Researcher: The target is 5-carboxymethyl-2-hydroxymuconate Delta-isomerase.
Target sequence: MPHLIVEYSAGLDAQLAIERVLDALGEAAAESGVMQRRDIKLRAIPYSHFRLLDGGDAFVHVTARLLSGRSDAQKLQLSSRLRECLASMLTHVHSISVEIVDMHAPSYLKRLL
Starting binder sequence: SLSSLEGMSPALQALRLKNIYEAALEALAEEKGFESPEEVLAKMSPEEIMEKFMQVAEQWEND

Predicted starting complex, target first:
Amino acid sequence: MPHLIVEYSAGLDAQLAIERVLDALGEAAAESGVMQRRDIKLRAIPYSHFRLLDGGDAFVHVTARLLSGRSDAQKLQLSSRLRECLASMLTHVHSISVEIVDMHAPSYLKRLL
Amino acid sequence: SLSSLEGMSPALQALRLKNIYEAALEALAEEKGFESPEEVLAKMSPEEIMEKFMQVAEQWEND
């Protein structure tokens, strides 16, 4: 596990920056102390159609899915670390948000080669 | 089991061990019906806490 899913507003500059963002998020997560570097899986998906009702023109949202057993304080520390990572790289992006979600451990299965 | 510490910096190793320890105390507090991890430290033996620590460490290795 964990899975880091980046959803973002589409744009040419955003797509080029997203590869660097994925690398930085992977490093920030690996340095958090609540997961193993080798287990981290990241991916990003652009949205061509979106609305921000406060009038903003760009967003990035990260969902970090973890197995249960981490404390609320550990999850907040992780989300704070990821948000700071994004904010430092994406100074022009209107909306940045991060959520930690507990996965259902009894039904989570993986197969690796 | 703590095999994932291999290759980590000393600072990261310390952070991971601290996180496992805090998770173990919180798990014991929940299991015993205590109000806080501080109550675990006051009422449980080091041996009981170490056993839980190793259980959480193994769980995190297999996550």

Modeller: All the structures here are computed, and so are the outcomes: each effect comes from comparing how a structure prediction model scores the interfaces, not from measurement.

Researcher: Trial 1 changes helix 2 of the binder. Is L15N a gain-of-affinity substitution?

Modeller: No, it is predicted to reduce affinity. Leu15 packs on the target's Ser32 and Gly33, and the model finds no reliable placement for Asn15. A likely reason is that the smaller, polar side chain gives up leucine's greasy contact. The starting design remains the running best.

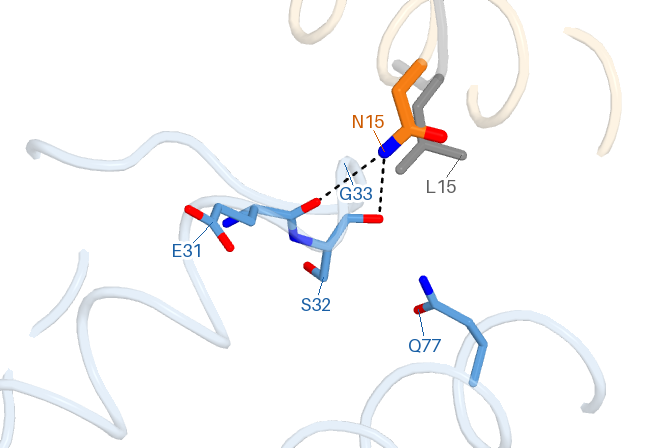
Close-up of L15N, with the old side chain gray, the new one orange and the target's Glu31, Ser32, Gly33 and Gln77 blue. Here and below, any dashes link polar atoms that lie close in one sampled model; the discussion ignores those that don't recur across predictions.

Researcher: Trial 2 turns to helix 4. Is the W60F variant predicted to be the better binder here?

Modeller: No, it is predicted to be far worse. Trp60 lies against the target's Val34 and Arg70, whereas Phe60 has no dependable pose. Phenylalanine is aromatic too, but smaller, so the loss probably reflects surface that only the larger ring system covers. Trp60 stays.

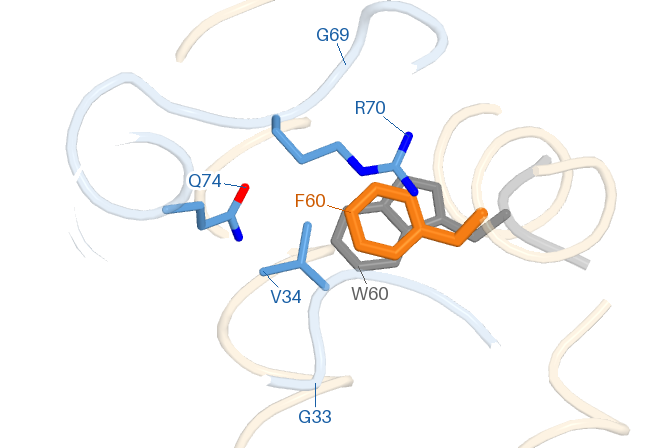
Close-up of W60F beside the target's Gly33, Val34, Gly69, Arg70 and Gln74.

Researcher: Trial 3 returns to helix 2. How does L12G change binding to the target?

Modeller: It erodes binding, by prediction. Leu12 packs on the target's Glu31, and the model is unsure where the glycine variant sits. Glycine has no side chain to offer, which plausibly accounts for the drop. Leu12 is kept.

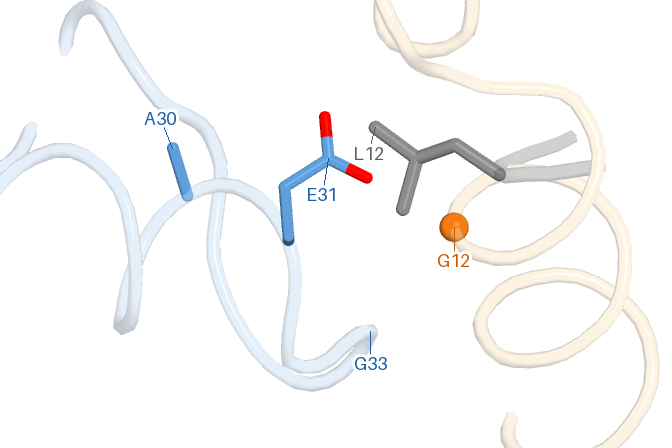
Close-up of L12G beside the target's Ala30, Glu31 and Gly33.

Researcher: Trial 4 joins four substitutions, L12E + L15P + N19H + E61P, the first three in helix 2 and the last in helix 4. Harmful or helpful?

Modeller: Harmful, apparently, and the predicted loss is large. In the running best, Leu12 packs on the target's Glu31 and Leu15 on Ser32 and Gly33. The Asn19 side chain hydrogen-bonds to the backbone of Ser32 and Gly33, and the backbones of Asn19 and Glu61 bond to Gln74 and Gln36. None of these contacts is confidently kept. Glu12 would put a negative charge near Glu31, a plausible contributor, but the four changes can't be separated. All are dropped.

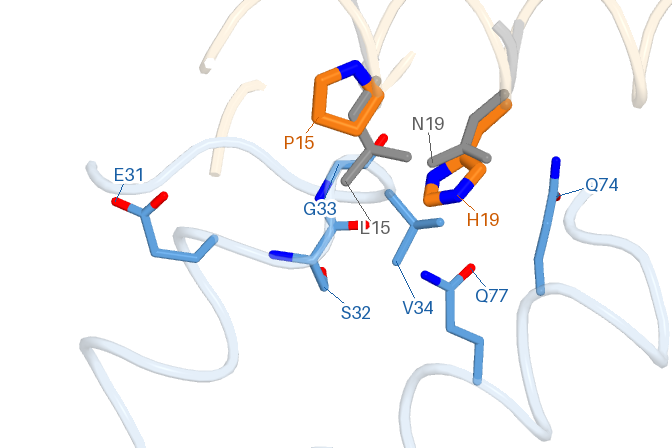
Close-up of N19H and L15P, laid onto the earlier design's pose, beside the target's Glu31, Ser32, Gly33, Val34, Gln74 and Gln77.

Researcher: Trial 5 substitutes another helix 2 residue. Does R16Q bring about stronger binding than that of the running best?

Modeller: No, binding is predicted to weaken. Arg16 only grazes the target's stretch from Gly33 to Gln36, and Gln16 has no trustworthy pose there. Glutamine is shorter and uncharged, so it may reach this stretch less well, though contacts this slight explain little. Arg16 stays.

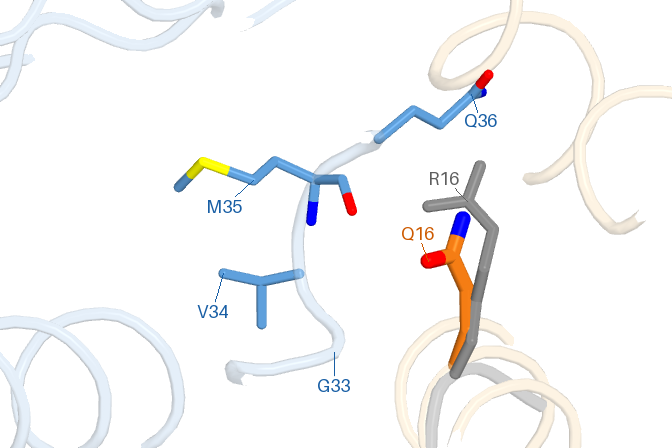
Close-up of R16Q beside the target's Gly33, Val34, Met35 and Gln36.

Researcher: Trial 6 combines R16M + N19S + E26K in helix 2 with E61N in helix 4. Would this variant bind the target better or worse than the running best?

Modeller: Much worse than the reference, according to the prediction. Arg16 and Glu26 make only marginal contacts, the latter with the target's Ser71. Asn19 does more, bonding to Ser32, Gly33 and Gln74 and packing on Val34 and Gln74. Serine is polar but shorter, so it may not span the same contacts. That is only one candidate among four changes, and none is carried forward.

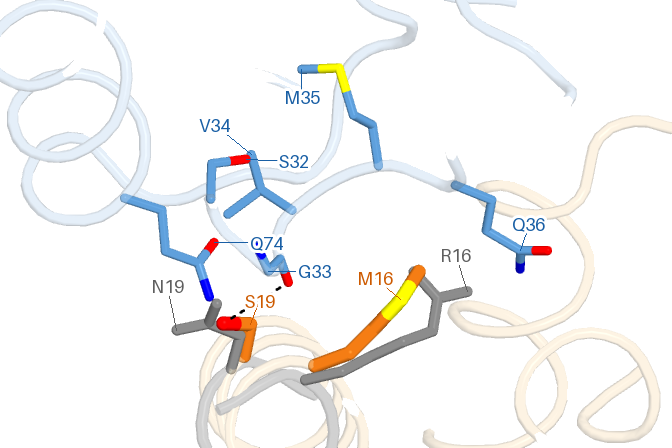
Close-up of N19S and R16M beside the target's Ser32, Gly33, Val34, Met35, Gln36 and Gln74.

Researcher: Trial 7 puts an aromatic ring at position 12. Is L12F a gain-of-affinity substitution?

Modeller: No, it is predicted to cut affinity sharply. Leu12's packing on the target's Glu31 is not confidently replaced by Phe12. The ring may simply be too bulky for this spot; with glycine also worse here, leucine's intermediate size seems to suit this version of the binder. Leu12 remains.

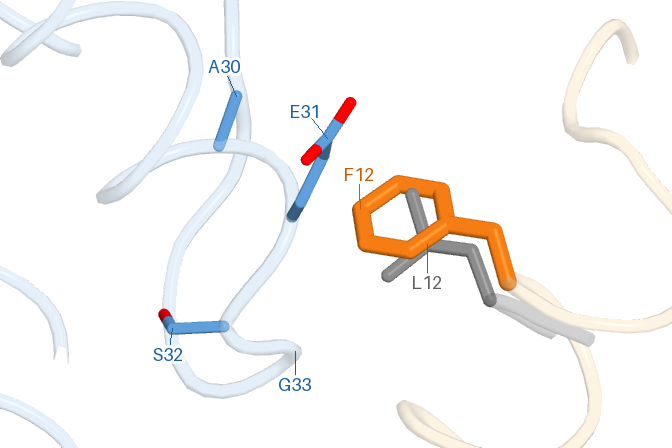
Close-up of L12F beside the target's Ala30, Glu31, Ser32 and Gly33.

Researcher: Trial 8 goes back to position 16. Is the R16W variant predicted to be the better binder here?

Modeller: Yes, predicted better. Arg16 merely skims the target's Gly33, Val34, Met35 and Gln36, while Trp16 packs on all four. Asn19 loses its bond to the Ser32 backbone, so the gain has a cost. A broad aromatic surface probably suits this stretch better than a flexible charged chain. The running best now carries R16W.

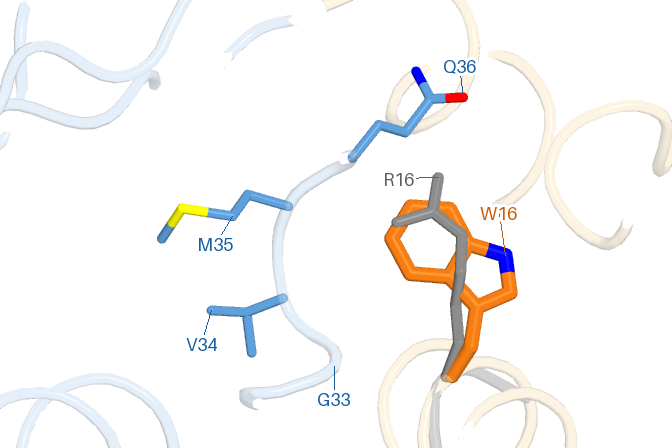
Close-up of R16W beside the target's Gly33, Val34, Met35 and Gln36.

Researcher: Trial 9 tests the same position with a small acid. How does W16D change binding to the target?

Modeller: It erodes binding severely, the model predicts. Trp16's packing from Gly33 to Gln36 is gone, with no settled pose for Asp16. Aspartate is small and charged, and so presumably a poor stand-in for an aromatic surface. Trp16 is retained.

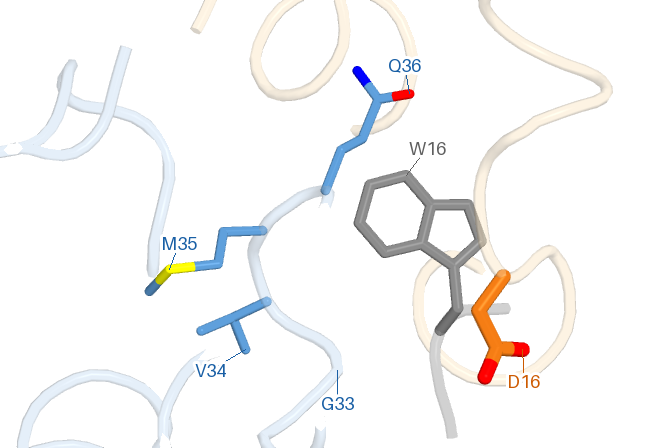
Close-up of W16D beside the target's Gly33, Val34, Met35 and Gln36.

Researcher: Trial 10 moves to the binder's C-terminal residue. Is D63N harmful or helpful?

Modeller: Harmful, apparently; binding is predicted to be worse. Asp63 packs on the target's Met1 and Leu67, forms a salt bridge with Arg70 and bonds through its backbone to Lys110. Asn63 keeps only the Leu67 packing, and Asn19 stops packing on Gln74. Asparagine is close in size but uncharged, so losing the salt bridge likely matters. Asp63 stays.

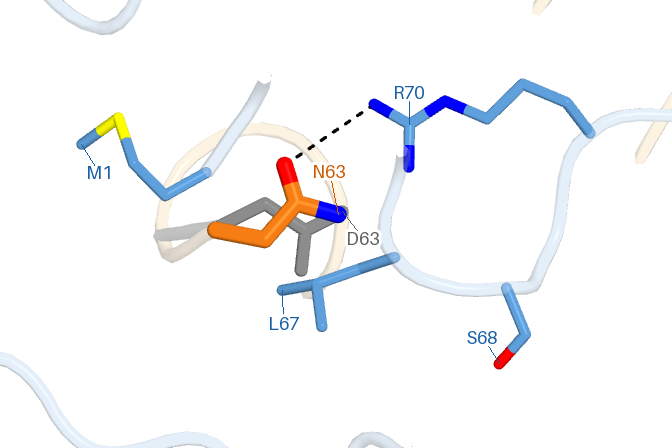
Close-up of D63N beside the target's Met1, Leu67, Ser68 and Arg70.

Researcher: Trial 11 takes the neighboring residue, at the end of helix 4. Does N62D bring about stronger binding than that of the running best?

Modeller: No; predicted binding matches the reference. Asn62 has just a marginal contact with the target's Lys110, and so does Asp62. The added negative charge could in principle attract lysine, but the contact probably remains too slight to count. The running best keeps Asn62.

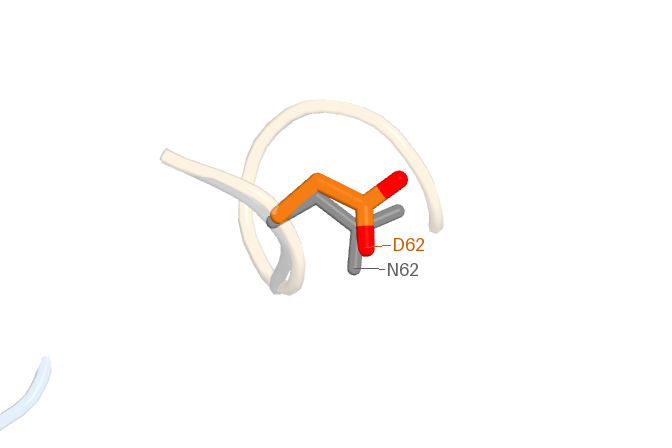
Close-up of N62D, where no target residue is close enough to be drawn.

Researcher: Trial 12 combines L12G + W16Y in helix 2 with E51T + Q59N in helix 4. Would this variant bind the target better or worse than the running best?

Modeller: Far worse than the reference, by prediction. Leu12 packs on the target's Glu31, Trp16 covers Gly33 to Gln36, and the Gln59 side chain bonds to the Ser68 backbone; Glu51 has no steady contact. None of the replacements is placed confidently. Asn59 is shorter than glutamine and might miss Ser68, but the result can't be pinned on any one change. All four are set aside.

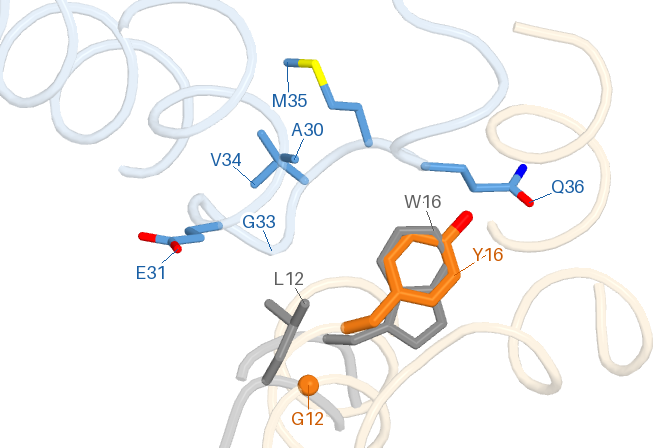
Close-up of W16Y and L12G beside the target's Ala30, Glu31, Gly33, Val34, Met35 and Gln36.

Researcher: Trial 13 joins G7D, in the loop before helix 2, to L12G + L15N + A23T within that helix. Is this a gain-of-affinity combination?

Modeller: Yes, affinity is predicted to improve. Asp7 packs on the target's Arg37 and forms a salt bridge with it, where Gly7 has no steady contact. Asn15 trades leucine's packing on Gly33 for a bond to the Glu31 backbone, and Thr23 bonds to Gln74. Gly12 keeps only faint contacts. Elsewhere, Ser9 bonds to Glu31, Asn19 regains its bond to the Ser32 backbone and Glu61 packs on Gln36, while Trp16 loses Val34.

Researcher: But L12G and L15N each look worse alone.

Modeller: They do, on the starting design. New polar and charged contacts may outweigh those losses here, but the trial doesn't show which substitution helps. All four join R16W in the running best.

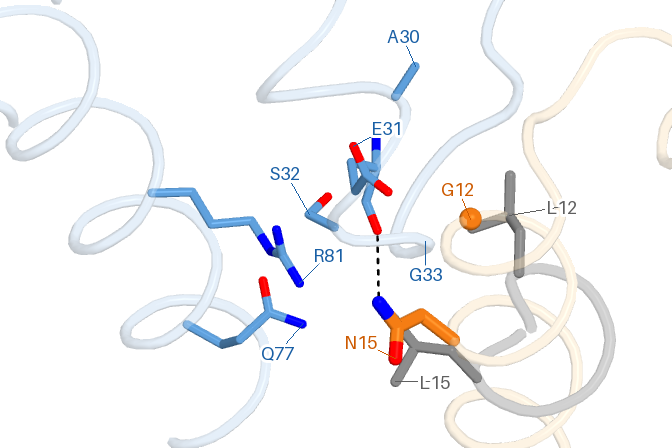
Close-up of L15N and L12G beside the target's Ala30, Glu31, Ser32, Gly33, Gln77 and Arg81.

Researcher: Trial 14 tries tyrosine at position 16 by itself. Is the W16Y variant predicted to be the better binder here?

Modeller: Yes, predicted better. Tyr16 packs on the target's Gly33, Met35 and Gln36, just as Trp16 does. Met8 now packs on Arg37, while Glu61 no longer packs on Gln36. Tyrosine is still aromatic but smaller and more polar, which may suit this version of the interface, though the contacts explain the gain only in part. W16Y enters the running best.

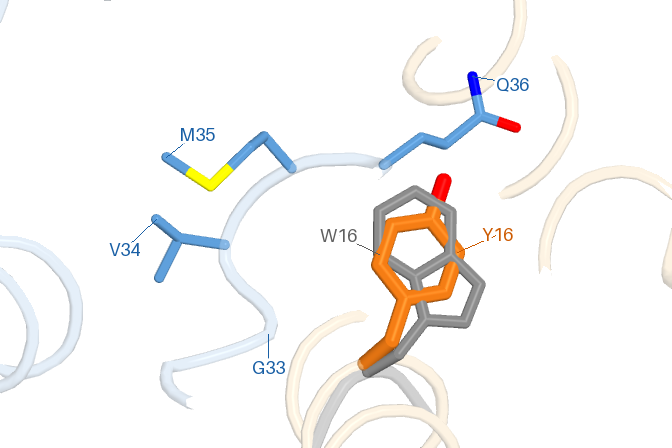
Close-up of W16Y beside the target's Gly33, Val34, Met35 and Gln36.

Researcher: Trial 15 combines S4N in helix 1, N15R + N19Q in helix 2 and D63R at the C-terminus. How does that change binding to the target?

Modeller: It erodes binding badly, the model predicts. Ser4 bonds to the target's Gln36, Asn15 to the Glu31 backbone, Asn19 to Ser32, Gly33 and Gln74, and Asp63 pairs with Arg70. No replacement has a confident pose. Arg63 would set positive charge against Arg70, a plausible part of the harm, but the shares of the four can't be told apart. The running best is unchanged.

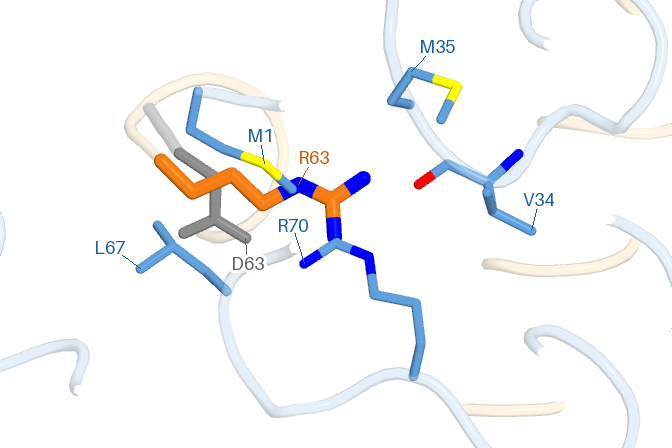
Close-up of D63R, laid onto the earlier design's pose, beside the target's Met1, Val34, Met35, Leu67 and Arg70.

Researcher: Trial 16 changes one residue in the middle of helix 2. Is N19A harmful or helpful?

Modeller: Harmful, apparently, with a large predicted loss. Ala19 keeps the backbone bond to the target's Gln74 but loses the side-chain bonds to the Ser32 and Gly33 backbones, plus the packing on Gln74. Asp7's salt bridge and Met8's packing, both with Arg37, disappear too, though Ser4 now packs on Gln36. Alanine has no polar group to replace asparagine's, the likeliest reason. Asn19 stays.

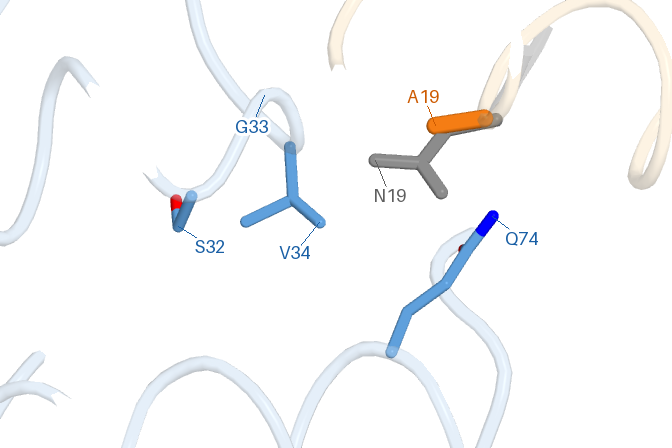
Close-up of N19A beside the target's Ser32, Gly33, Val34 and Gln74.

Researcher: Trial 17 combines D7R in the loop, N19F in helix 2, W60K in helix 4 and D63N at the C-terminus. Does it bring about stronger binding than that of the running best?

Modeller: No, binding is predicted to weaken greatly. At stake are Asp7's salt bridge with the target's Arg37, Asn19's bonds, Trp60's packing on Val34, Arg70 and Gln74, and Asp63's salt bridge with Arg70. None is confidently preserved. Arg7 would face Arg37 with like charge, which probably doesn't help, but no single change can be blamed. All four are rejected.

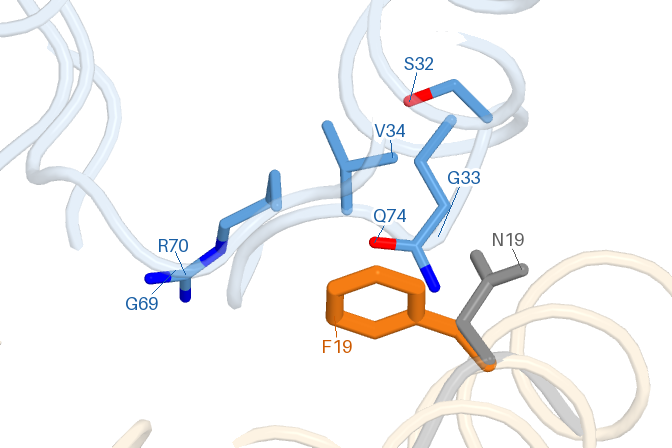
Close-up of N19F, laid onto the earlier design's pose, beside the target's Ser32, Gly33, Val34, Gly69, Arg70 and Gln74.

Researcher: Trial 18 joins L5M in helix 1, D7Y in the loop, Y16P in helix 2 and E61Q in helix 4. Would this variant bind the target better or worse than the running best?

Modeller: Much worse than the reference, as predicted. Asp7's salt bridge with the target's Arg37 and Tyr16's packing on Gly33, Met35 and Gln36 are no longer confidently modelled, nor is Glu61's backbone bond to Gln36. Leu5 has only a glancing contact. Pro16 lacks an aromatic ring, a plausible source of loss, but the effects remain entangled. Nothing is carried forward.

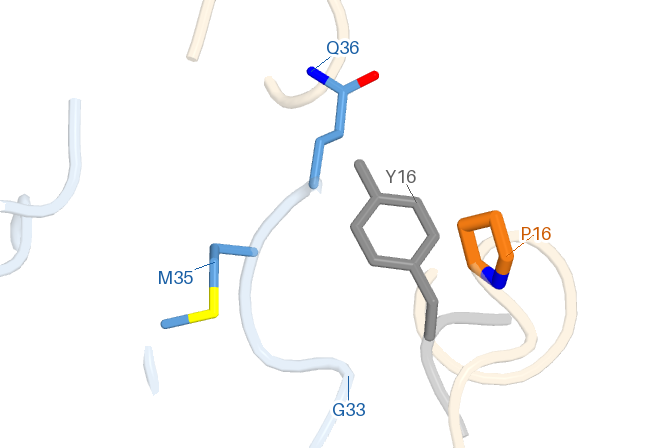
Close-up of Y16P, laid onto the earlier design's pose, beside the target's Gly33, Met35 and Gln36.

Researcher: Trial 19 combines D7Y + M8K in the loop with E61Q in helix 4 and D63E at the C-terminus. Is this a gain-of-affinity combination?

Modeller: No, it is predicted to reduce affinity strongly. Tyr7 still packs on the target's Arg37 but loses the salt bridge. Lys8 packs on Glu27 instead of Arg37 and leaves its positive charge close to that arginine. Gln61 and Glu63 keep the contacts of the residues they replace, while Ser4 loses its bond to Gln36. The poorer charge match around Arg37 is the likeliest cause, though the trial doesn't isolate it. The running best stands.

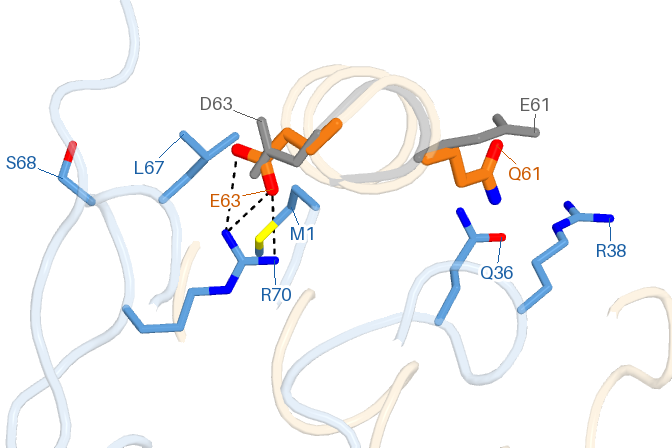
Close-up of D63E and E61Q beside the target's Met1, Gln36, Arg38, Leu67, Ser68 and Arg70.

Researcher: Which design is best overall?

Modeller: The one from trial 14. It differs from the start by G7D, L12G, L15N, R16Y and A23T, and is predicted to bind far better.
Final binder sequence: SLSSLEDMSPAGQANYLKNIYETALEALAEEKGFESPEEVLAKMSPEEIMEKFMQVAEQWEND

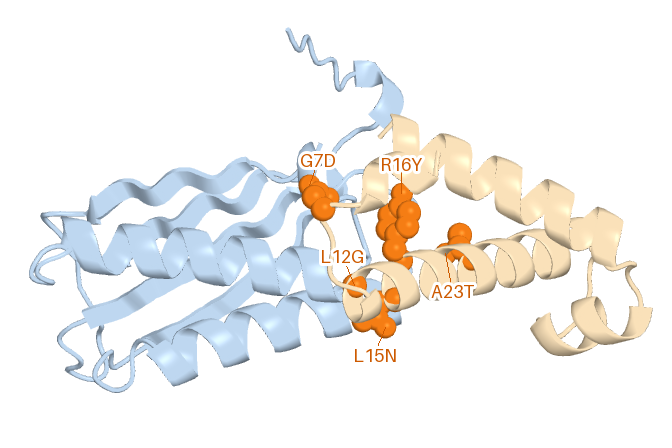
The whole final complex, with the target pale blue, the binder pale orange and the side chains that differ from the start shown as orange spheres.

Researcher: So what does this target want from a binder?

Modeller: The predictions favor a broad aromatic at position 16, lying over the target's Gly33, Met35 and Gln36. Tryptophan beats arginine there, and tyrosine beats tryptophan once the trial 13 substitutions are in place; aspartate is far worse. Position 60 wants tryptophan against Val34, Arg70 and Gln74, since even phenylalanine costs a lot.

Position 19 wants asparagine, whose side chain reaches the Ser32 and Gly33 backbones; alanine alone is very costly. Position 63 favors aspartate, which pairs with Arg70. Asparagine is worse, and glutamate keeps the contacts but is tested only in a losing group.

Researcher: And the other positions?

Modeller: The lessons there are less certain. Asp7 suits Arg37 by charge, and Met8 packs on the same residue. Asn15 and Thr23 add polar contacts with Glu31 and Gln74. But Asp7, Gly12, Asn15 and Thr23 arrive together, and Gly12 and Asn15 are each worse alone on the starting design, so they are best treated as a set. Position 61 touches Gln36 through its backbone, so its side chain may matter less.

The things to avoid are shrinking Trp60, stripping the polar group from position 19 and putting an acid at position 16. Positive charge near Arg37 or Arg70 also looks unwise, though it appears only in groups of substitutions.